# Side Chains at the Interface Between a Nanobody and RWD Domain-Containing Protein 3

The target is RWD domain-containing protein 3 from *Rattus norvegicus*.

Target sequence: MAEEMRQELSALAAIFCGPHEWEMLSCSETDGAVFRIHTTAEGLAGEDVPLELAFHLPAGYPSCLPGISVNSERLTRAQCVTVKEKLLGEARRLLSEPMVHELVLWTQQNLRHILSQTETESSNGTCTLPESSTVDGGLWMTLLRLDHMRARTKYVKVVEKWASELRLTGRLMFMGKMILILLQGDRSNIKEYLILQKTSKVDVDSSGKKCKEKMISVLSETKVQTEHKRFLAFEVKEYSTLEELQKEFETAGLQELFSECVLGLVK

Starting nanobody, the first baseline: EVQLVESGGGLVQTGGSLRLSCTASGSISNFLFMGWYRQVPGTQYELVAGIAGNGRINYEDSVKGRFTISRDNAKNTLYLQMNSLKPEDTGMYYCAGNNWGEPGRSWGQGTQVTVSS

Predicted complex (target, then binder):
Amino acid sequence: MAEEMRQELSALAAIFCGPHEWEMLSCSETDGAVFRIHTTAEGLAGEDVPLELAFHLPAGYPSCLPGISVNSERLTRAQCVTVKEKLLGEARRLLSEPMVHELVLWTQQNLRHILSQTETESSNGTCTLPESSTVDGGLWMTLLRLDHMRARTKYVKVVEKWASELRLTGRLMFMGKMILILLQGDRSNIKEYLILQKTSKVDVDSSGKKCKEKMISVLSETKVQTEHKRFLAFEVKEYSTLEELQKEFETAGLQELFSECVLGLVK
Amino acid sequence: EVQLVESGGGLVQTGGSLRLSCTASGSISNFLFMGWYRQVPGTQYELVAGIAGNGRINYEDSVKGRFTISRDNAKNTLYLQMNSLKPEDTGMYYCAGNNWGEPGRSWGQGTQVTVSS
């Protein structure tokens, strides 16, 4: 498993060998690899569209799907999500084989087509009424802990923007030095949110000094149950005391989650 | 983190040769990729030559047939033999690579290559 992953990563590094084409963000035998590839593809008018494709190859890859994130300064977030969804569809066809190079080539060859389909679907379809049910088996809920947030005002805006664009609801919660993110929504969009958190360069230490690797802990990942509150928006909350935070979880039907995952973080 | 240190740059006449060396502070056997990059001031970096962990070698089109990349795992050193140098080869040359288990890319400090007419 690790040898096959190393072989694919070495091939990718050789293929995307320009000075800024490939960026390894993390790698380990237990968590797999997270990296970015910068490339270009033809847009609707024949112009070059820069693309940032981020991948998470978990330890079970290629027997399971990679995590995928698509970004571009020339595309709307909705367009990027559509490209990601089409890429995941293509990834399903390629399961059991190293697939990242194929996926990048496929994106380069098909971006224009994907964008033209989105345009002909105008205001109809998936953009009009995002429903709670998805192909991944309904509404999911994930609790995350961040170890720090240095540029708080900027990061809070970005965190809210990502949640909105990925159709995720929930809470960003501050209590003292504790930073928690509770997300509800489509499982694949939650996975993309995690990739964005791990790959973002919004942290201010990018001015030529070594960037400290951001620590994000997934404290829980479950299907939303009947007793759990359904969050209608993504909101930022700040709590002065542990009791205030605990009441928020209890009111949301999440008292078990609080006792299992949050209480142990209090010092 | 493995440190990379370049040497071998200098001033040379058109048609001359230089050999660049990049010595690592640790083993290079786990590098996924190592390469030489160059920058003329005011421009972006470009790959000159690279070698993957599986041995695949890439060259920029303008240097094919003139430059040869190689590595010596026993000495933890990457080499670039540069022959038939041209004024357009002038620039700062950097050694860089991606080591398995480490985030990011390791870069050396650079060595200047100047080719005079």

Every structure and every outcome below was computed by a structure prediction model; none was measured in an assay. Residues are numbered sequentially along each chain as shown, not by an antibody numbering scheme.

## CDR2 and the tip of CDR3

**Trial 1** combined N30R, N58L and G104S. In CDR1, the binder's N30 only grazed the target's R6. In CDR2, the side chain of N58 hydrogen-bonded to the backbone of the target's A14 and rested against C17. In CDR3, G104 paired backbone to backbone with the target's M24.

Predicted binding was much weaker than the baseline's, so the starting design remained the baseline. The model could not settle on a placement for the variant, leaving no new contacts to read. One plausible factor is that leucine, unlike asparagine, has no side-chain group able to hydrogen-bond to A14, but with three replacements made together the blame cannot be assigned.

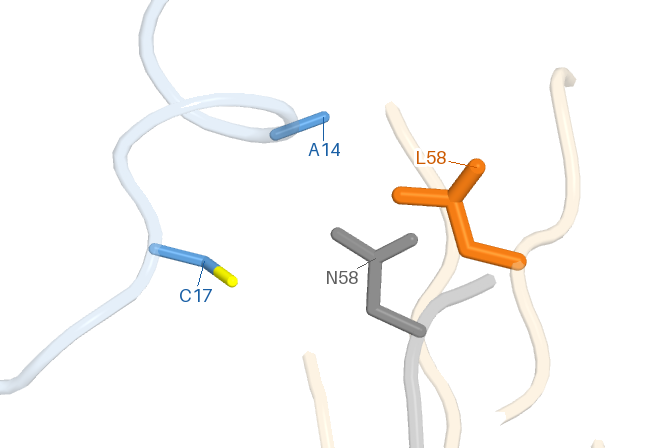
N58L in close-up, with the old side chain in gray, the new one in orange and the target's A14 and C17 in blue. Dashes in these pictures mark polar contacts in a single prediction; the text counts only contacts that most of the models share.

**Trial 2** paired N54F in CDR2 with N98D in CDR3. The binder's N54 had brushed the target's S10, while N98 had lain against W22.

Predicted affinity increased, and both replacements were carried into the new baseline. F54 now covered the target's R6, Q7 and S10, whereas D98 made only light contact with A13 and W22. The larger aromatic side chain probably contributed by covering more of the target's surface. The contacts do not show what D98 added, if anything, and the two effects were not separated here.

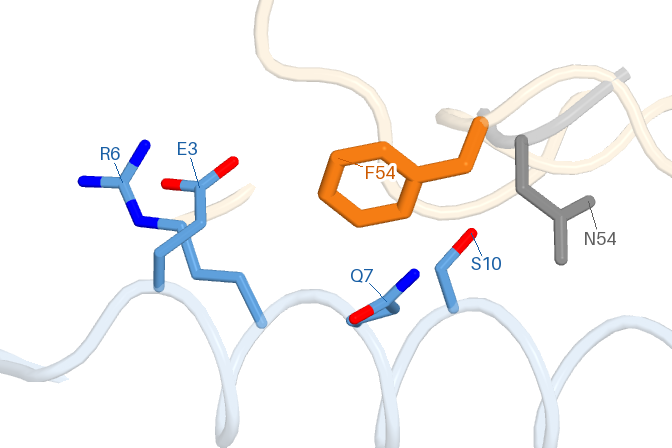
N54F in close-up, beside the target's R6, Q7 and S10.

## The length of CDR3

**Trial 3** brought together N99H, W100I and R105K. The binder's W100 had spread over the target's R6, L9, C27 and S28. Its neighbor N99 had no steady contact, and R105 had passed close to C17, G18, P19 and W22 without settling on any of them.

The result was stronger predicted binding, and all three replacements joined the baseline. The binder shifted on the target. I100 kept to C27, H99 skimmed M24, and K105 rested against P19. Elsewhere, the binder's L32 and D98 both gained contact with W22, and W107 reached P19. Isoleucine is smaller than tryptophan but still hydrophobic, which may have let the surrounding residues sit closer; the trial does not isolate that effect from the other two changes.

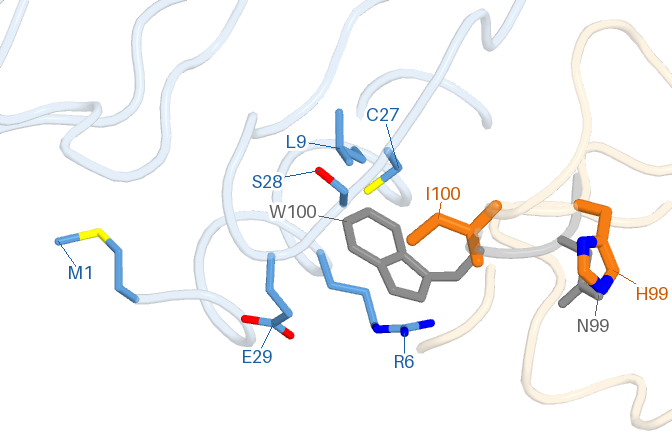
W100I and N99H in close-up, with the target's R6, L9, C27 and S28 among the residues drawn.

**Trial 4** tested N30Q, A52I and G104K. N30 still only grazed the target's R6. A52, in CDR2, sat lightly near S10 and A14, and G104 kept its backbone pairing with M24.

Predicted affinity decreased sharply, and the baseline stayed as it was. No reliable placement emerged for this variant either. Isoleucine is bulkier than alanine and might crowd the region near S10 and A14, but either of the other replacements could also be responsible.

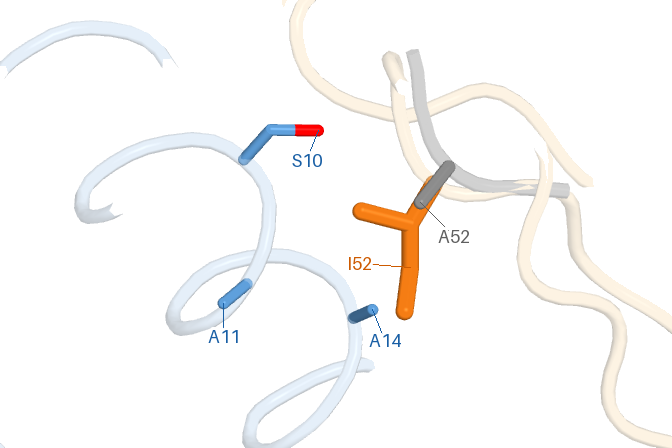
A52I in close-up, the variant laid onto the baseline's pose, near the target's S10, A11 and A14.

## CDR1 and CDR2 against the helical residues

**Trial 5** joined L32Y in CDR1 to F54Q in CDR2. The binder's L32 lay against the target's L9, S10 and W22, and its backbone hydrogen-bonded to S10. F54 covered S10 and A11.

Much weaker binding was predicted, so L32 and F54 both stayed in the baseline. The model again gave no trustworthy arrangement. Both replacements are more polar than the residues they displaced, which may suit these contacts poorly, though the pair cannot be untangled from this trial.

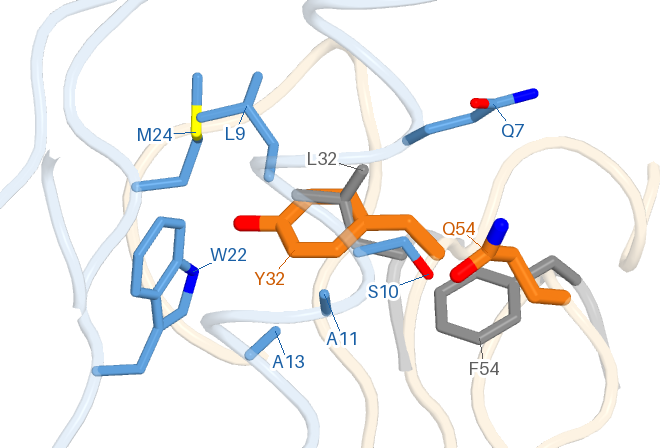
L32Y and F54Q in close-up, the variant laid onto the baseline's pose, with the target's L9, S10, A11 and W22 among the residues drawn.

**Trial 6** introduced R56A and N58K, both in CDR2. The binder's R56 merely skirted the target's I15. The side chain of N58 held its hydrogen bond to the backbone of A14.

Predicted binding was stronger, and the baseline took on both replacements. K58 preserved the side-chain hydrogen bond to A14 and also lay against C17, while A56 had no steady contact. Lysine is longer than asparagine and still able to hydrogen-bond, a likely reason it could serve both neighbors. Whether losing the arginine at position 56 helped as well remains open.

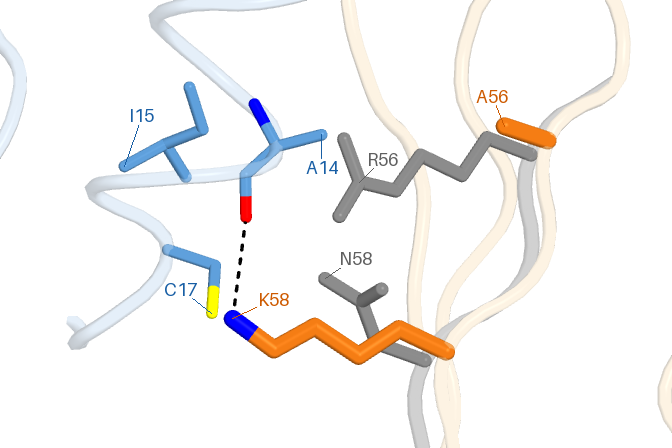
N58K and R56A in close-up, beside the target's A14, I15 and C17.

## From CDR1 to the far end of CDR3

**Trial 7** made three replacements: S29I, I100V and K105R. The backbone of the binder's S29 hydrogen-bonded to the target's R6. I100 was in contact with M1 and C27, and K105 with P19.

Predicted affinity decreased, though this variant still had a readable pose. The baseline kept S29, I100 and K105. I29 merely skimmed R6, and V100 touched M1, R6, M24 and C27 only lightly. R105, by contrast, gained side-chain hydrogen bonds to the backbone of G18 and P19, which evidently did not make up for the rest. Valine is smaller than isoleucine, which fits the looser contact at position 100, but the trial does not establish that as the cause.

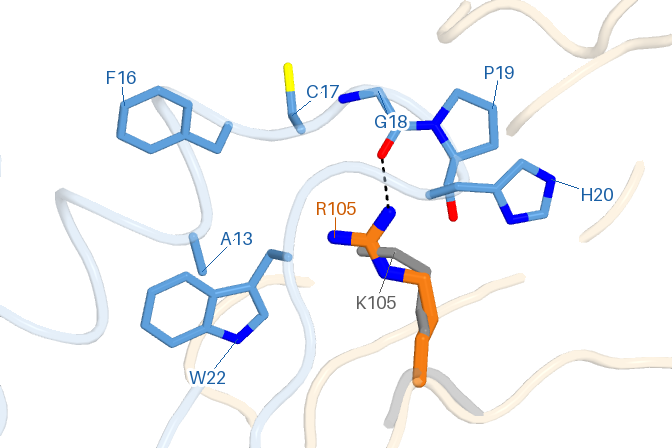
K105R in close-up, the old binder laid onto the new pose, with the target's C17, G18 and P19 among the residues drawn.

**Trial 8** changed F33V in CDR1 together with A52Y and G53T in CDR2. The binder's F33 nestled against the target's A13, A14 and C17. A52 had slight contact with S10 and A14, and the backbone of G53 hydrogen-bonded to S10.

The outcome was much weaker predicted binding, with the baseline unchanged. The binder moved to a different place on the target: V33 brushed S69, Y52 lay against L25, V34 and R36, and T53 lightly touched V34 and H56. Valine offers less surface than phenylalanine, which may have loosened the original arrangement, but the two CDR2 replacements could have driven the move just as well.

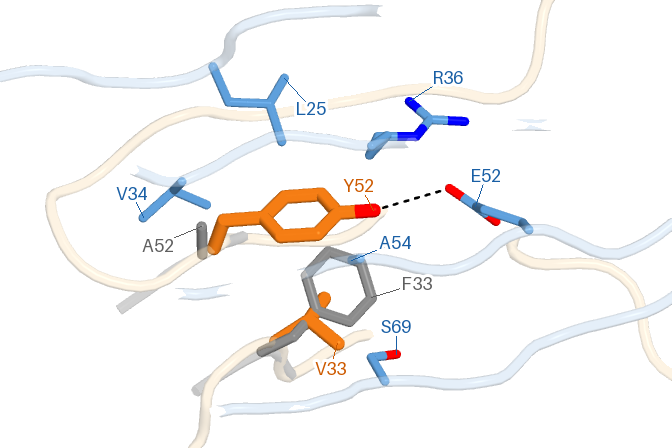
A52Y and F33V in close-up, the old binder laid onto the new pose, near the target's L25, V34, R36 and S69.

## The center of CDR3

**Trial 9** made a single replacement, D98G. The binder's D98 had been resting against the target's W22.

With this change alone, predicted affinity fell greatly, and D98 stayed in the baseline. G98 had no steady contact. The binder's L32 also lost W22, and K105 lost P19, while P103 gained contact with L25. Glycine has no side chain with which to reach W22, which probably accounts for part of the loss.

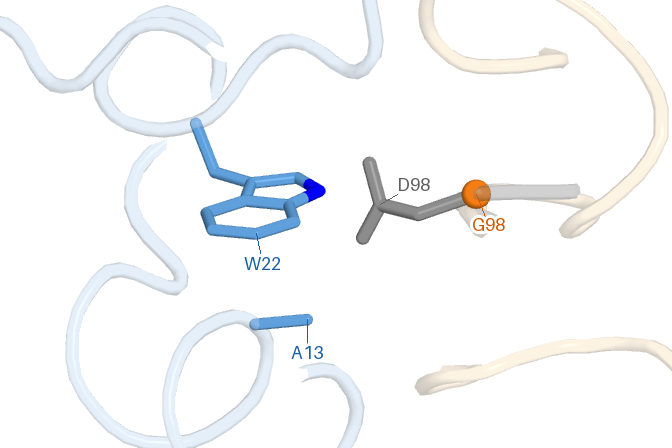
D98G in close-up, beside the target's A13 and W22.

**Trial 10** was also a single replacement, I100D. I100 occupied a spot beside the target's M1 and C27.

Binding was predicted to be much weaker, and the baseline retained I100. The variant yielded no dependable pose. A negatively charged side chain is likely a poor match for a place where a hydrophobic one had met methionine and cysteine.

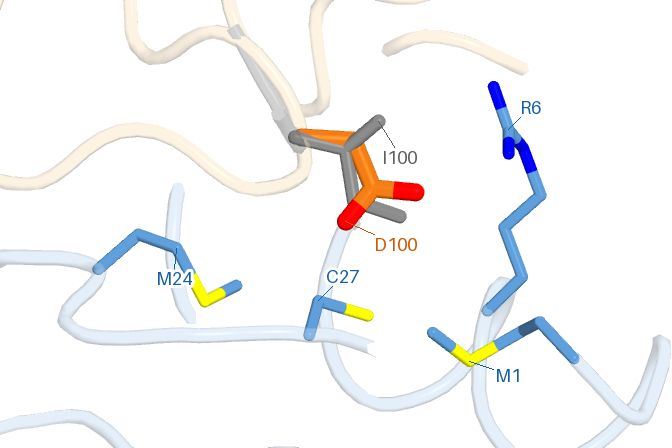
I100D in close-up, the variant laid onto the baseline's pose, near the target's M1, R6, M24 and C27.

**Trial 11** put F33A in CDR1 alongside G101S in CDR3. F33 was still settled against the target's A13, A14 and C17; G101 had no steady contact.

Once more, predicted binding was much weaker and the baseline did not change. The model was unsure where the variant belonged. Alanine lacks the large aromatic ring of phenylalanine, so lost coverage of A13, A14 and C17 is a reasonable suspicion. G101S came with it, however, and cannot be ruled out.

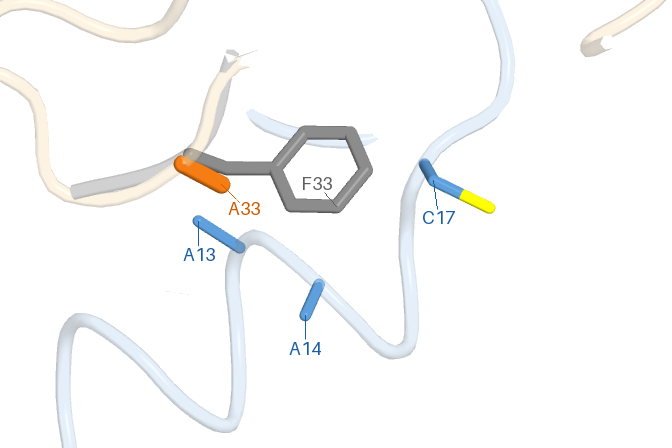
F33A in close-up, beside the target's A13, A14 and C17.

**Trial 12** replaced one residue, G104W. The binder's G104 had contributed its backbone pairing with the target's M24 and, being glycine, no side chain.

Predicted affinity increased, and W104 entered the baseline. The new side chain lay against the target's H20, E23 and H38. The binder's P103 took over the backbone pairing with M24, and F54 gained contact with Q7, while L47 lost C17. The gain probably reflects the added surface of a large aromatic side chain, and it belongs to this replacement because no other was made.

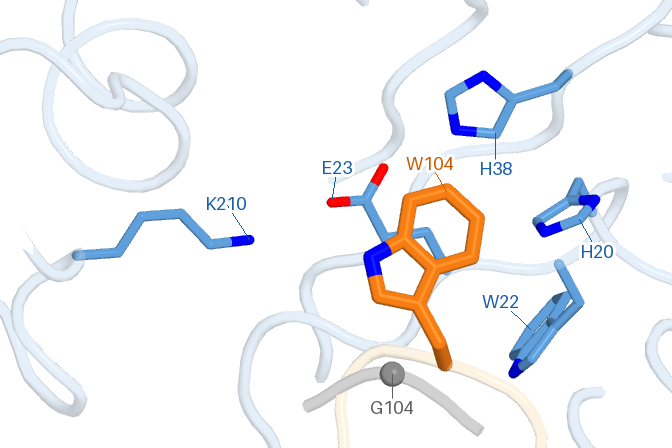
G104W in close-up, with the target's H20, E23 and H38 among the residues drawn.

## CDR1 and its neighbors

**Trial 13** coupled L32V with E102F. The binder's L32 spanned the target's L9, S10 and W22, with its backbone hydrogen bond to S10 intact. E102, in CDR3, only grazed M24.

Predicted binding was much weaker, leaving the baseline as it stood. No arrangement of the variant could be trusted. Valine is smaller than leucine and may cover those residues less well, but the bulky phenylalanine at position 102 is an equally possible culprit.

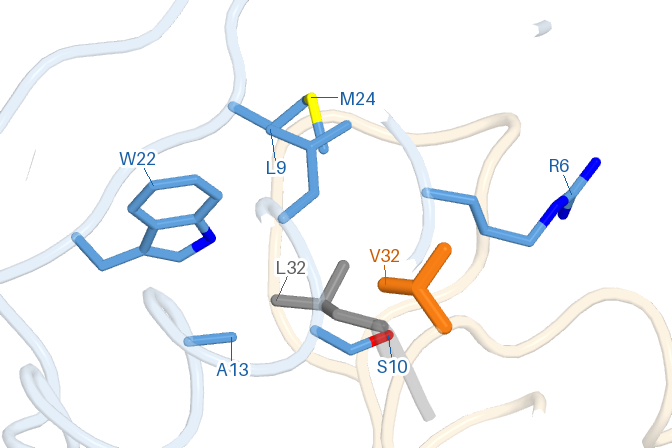
L32V in close-up, with the target's L9, S10 and W22 among the residues drawn.

**Trial 14** placed leucine at two positions, F33L and I100L. F33 met the target's A13, A14 and C17, and I100 met M24 and C27.

Predicted affinity dropped greatly, so the baseline kept both original residues. The model found no convincing pose. Leucine is hydrophobic but not aromatic, which could matter at position 33. At position 100 it has the same size as isoleucine with a different branching, and the contacts do not show which replacement did the harm.

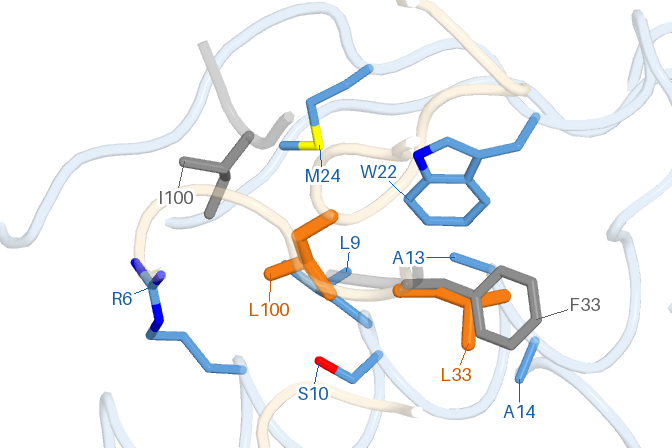
I100L and F33L in close-up, the variant laid onto the baseline's pose, with the target's A13, A14 and M24 among the residues drawn.

**Trial 15** tried L32G by itself. L32 had the same contacts as before: the target's L9, S10 and W22, plus the backbone hydrogen bond to S10.

Much weaker binding was predicted, and L32 was retained. The variant had no confident placement. Because glycine removes the entire side chain, the result suggests that the leucine side chain itself matters here.

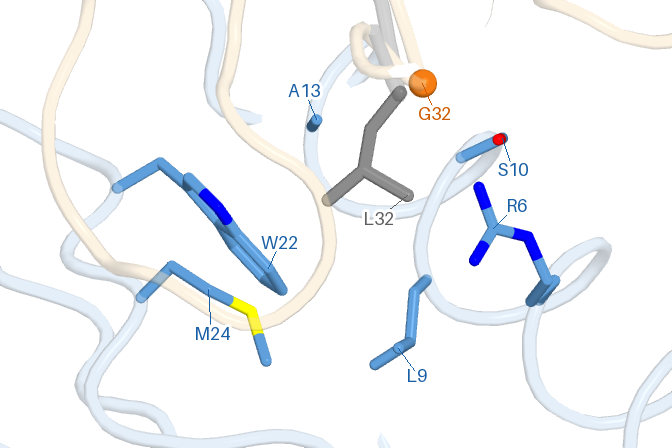
L32G in close-up, the variant laid onto the baseline's pose, with the target's L9, S10 and W22 among the residues drawn.

**Trial 16** returned CDR2 to its original residue with F54N. F54 had been covering the target's Q7 and S10.

Predicted binding was weaker, though not drastically so, and F54 stayed. N54 still reached Q7 and S10, but only lightly. The smaller, polar side chain likely gives up some of the surface the aromatic ring had covered.

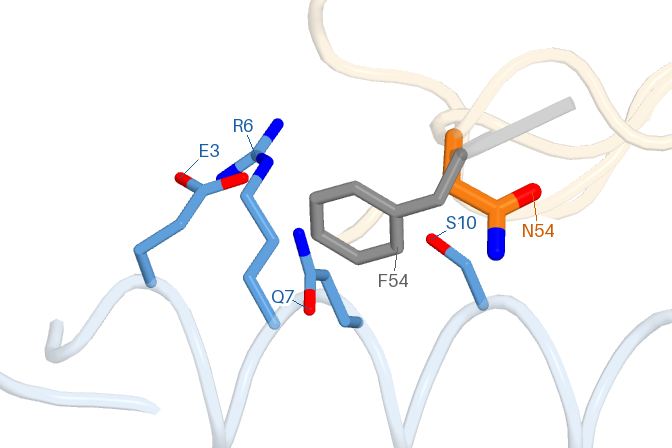
F54N in close-up, with the target's R6, Q7 and S10 among the residues drawn.

## The assembled interface

The best design overall was the baseline set in trial 12. It differs from the start by N54F, R56A, N58K, N98D, N99H, W100I, G104W and R105K. Its predicted binding is much stronger than the starting design's, and its modelled interface is confident.

Final nanobody: EVQLVESGGGLVQTGGSLRLSCTASGSISNFLFMGWYRQVPGTQYELVAGIAGFGAIKYEDSVKGRFTISRDNAKNTLYLQMNSLKPEDTGMYYCAGDHIGEPWKSWGQGTQVTVSS

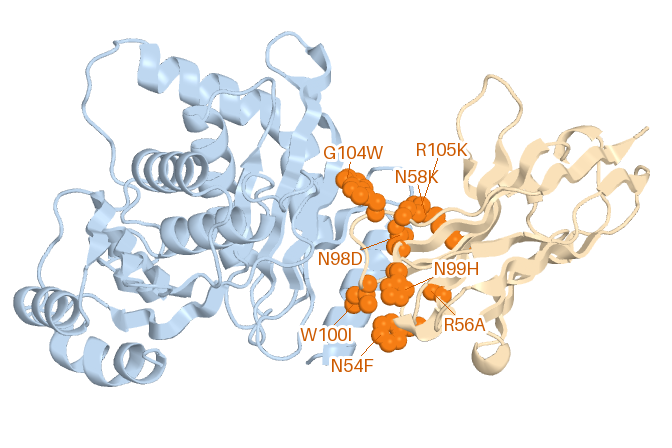
The whole final complex, with the target in pale blue, the binder in pale orange and the side chains that differ from the start as orange spheres.

## What this target wants from a binder

The predictions favor a hydrophobic CDR1. Leucine at position 32 serves the target's L9, S10 and W22; glycine alone was much worse there, and tyrosine and valine failed in combinations. Phenylalanine at 33 fits A13, A14 and C17. Valine, alanine and leucine all accompanied large losses, though never as lone replacements.

In CDR2, an aromatic residue at 54 is favored over Q7 and S10, as the single return to asparagine supports. Position 58 appears to need a side chain that can hydrogen-bond to the backbone of A14, and lysine does this in the best design. Larger residues at 52 look risky, but they were tested only alongside other changes.

In CDR3, aspartate at 98 is worth keeping near W22, since glycine alone was much worse. Position 100 favors isoleucine beside M24 and C27. A negative charge there was clearly unfavorable, while the evidence against valine and leucine is shared with other replacements. Tryptophan at 104 has the clearest support of any addition, reaching H20, E23 and H38. Serine and lysine at that position appeared only in combinations that failed.

The framework also takes part: Y37 hydrogen-bonds through its side chain to the backbone of C17, and Y45 and W107 lie against P19. None of these three was varied, so their importance is inferred from contacts alone. Overall, the predictions favor broad hydrophobic and aromatic coverage, supported by a few well-placed polar groups, and they advise against stripping away or charging the side chains at its core.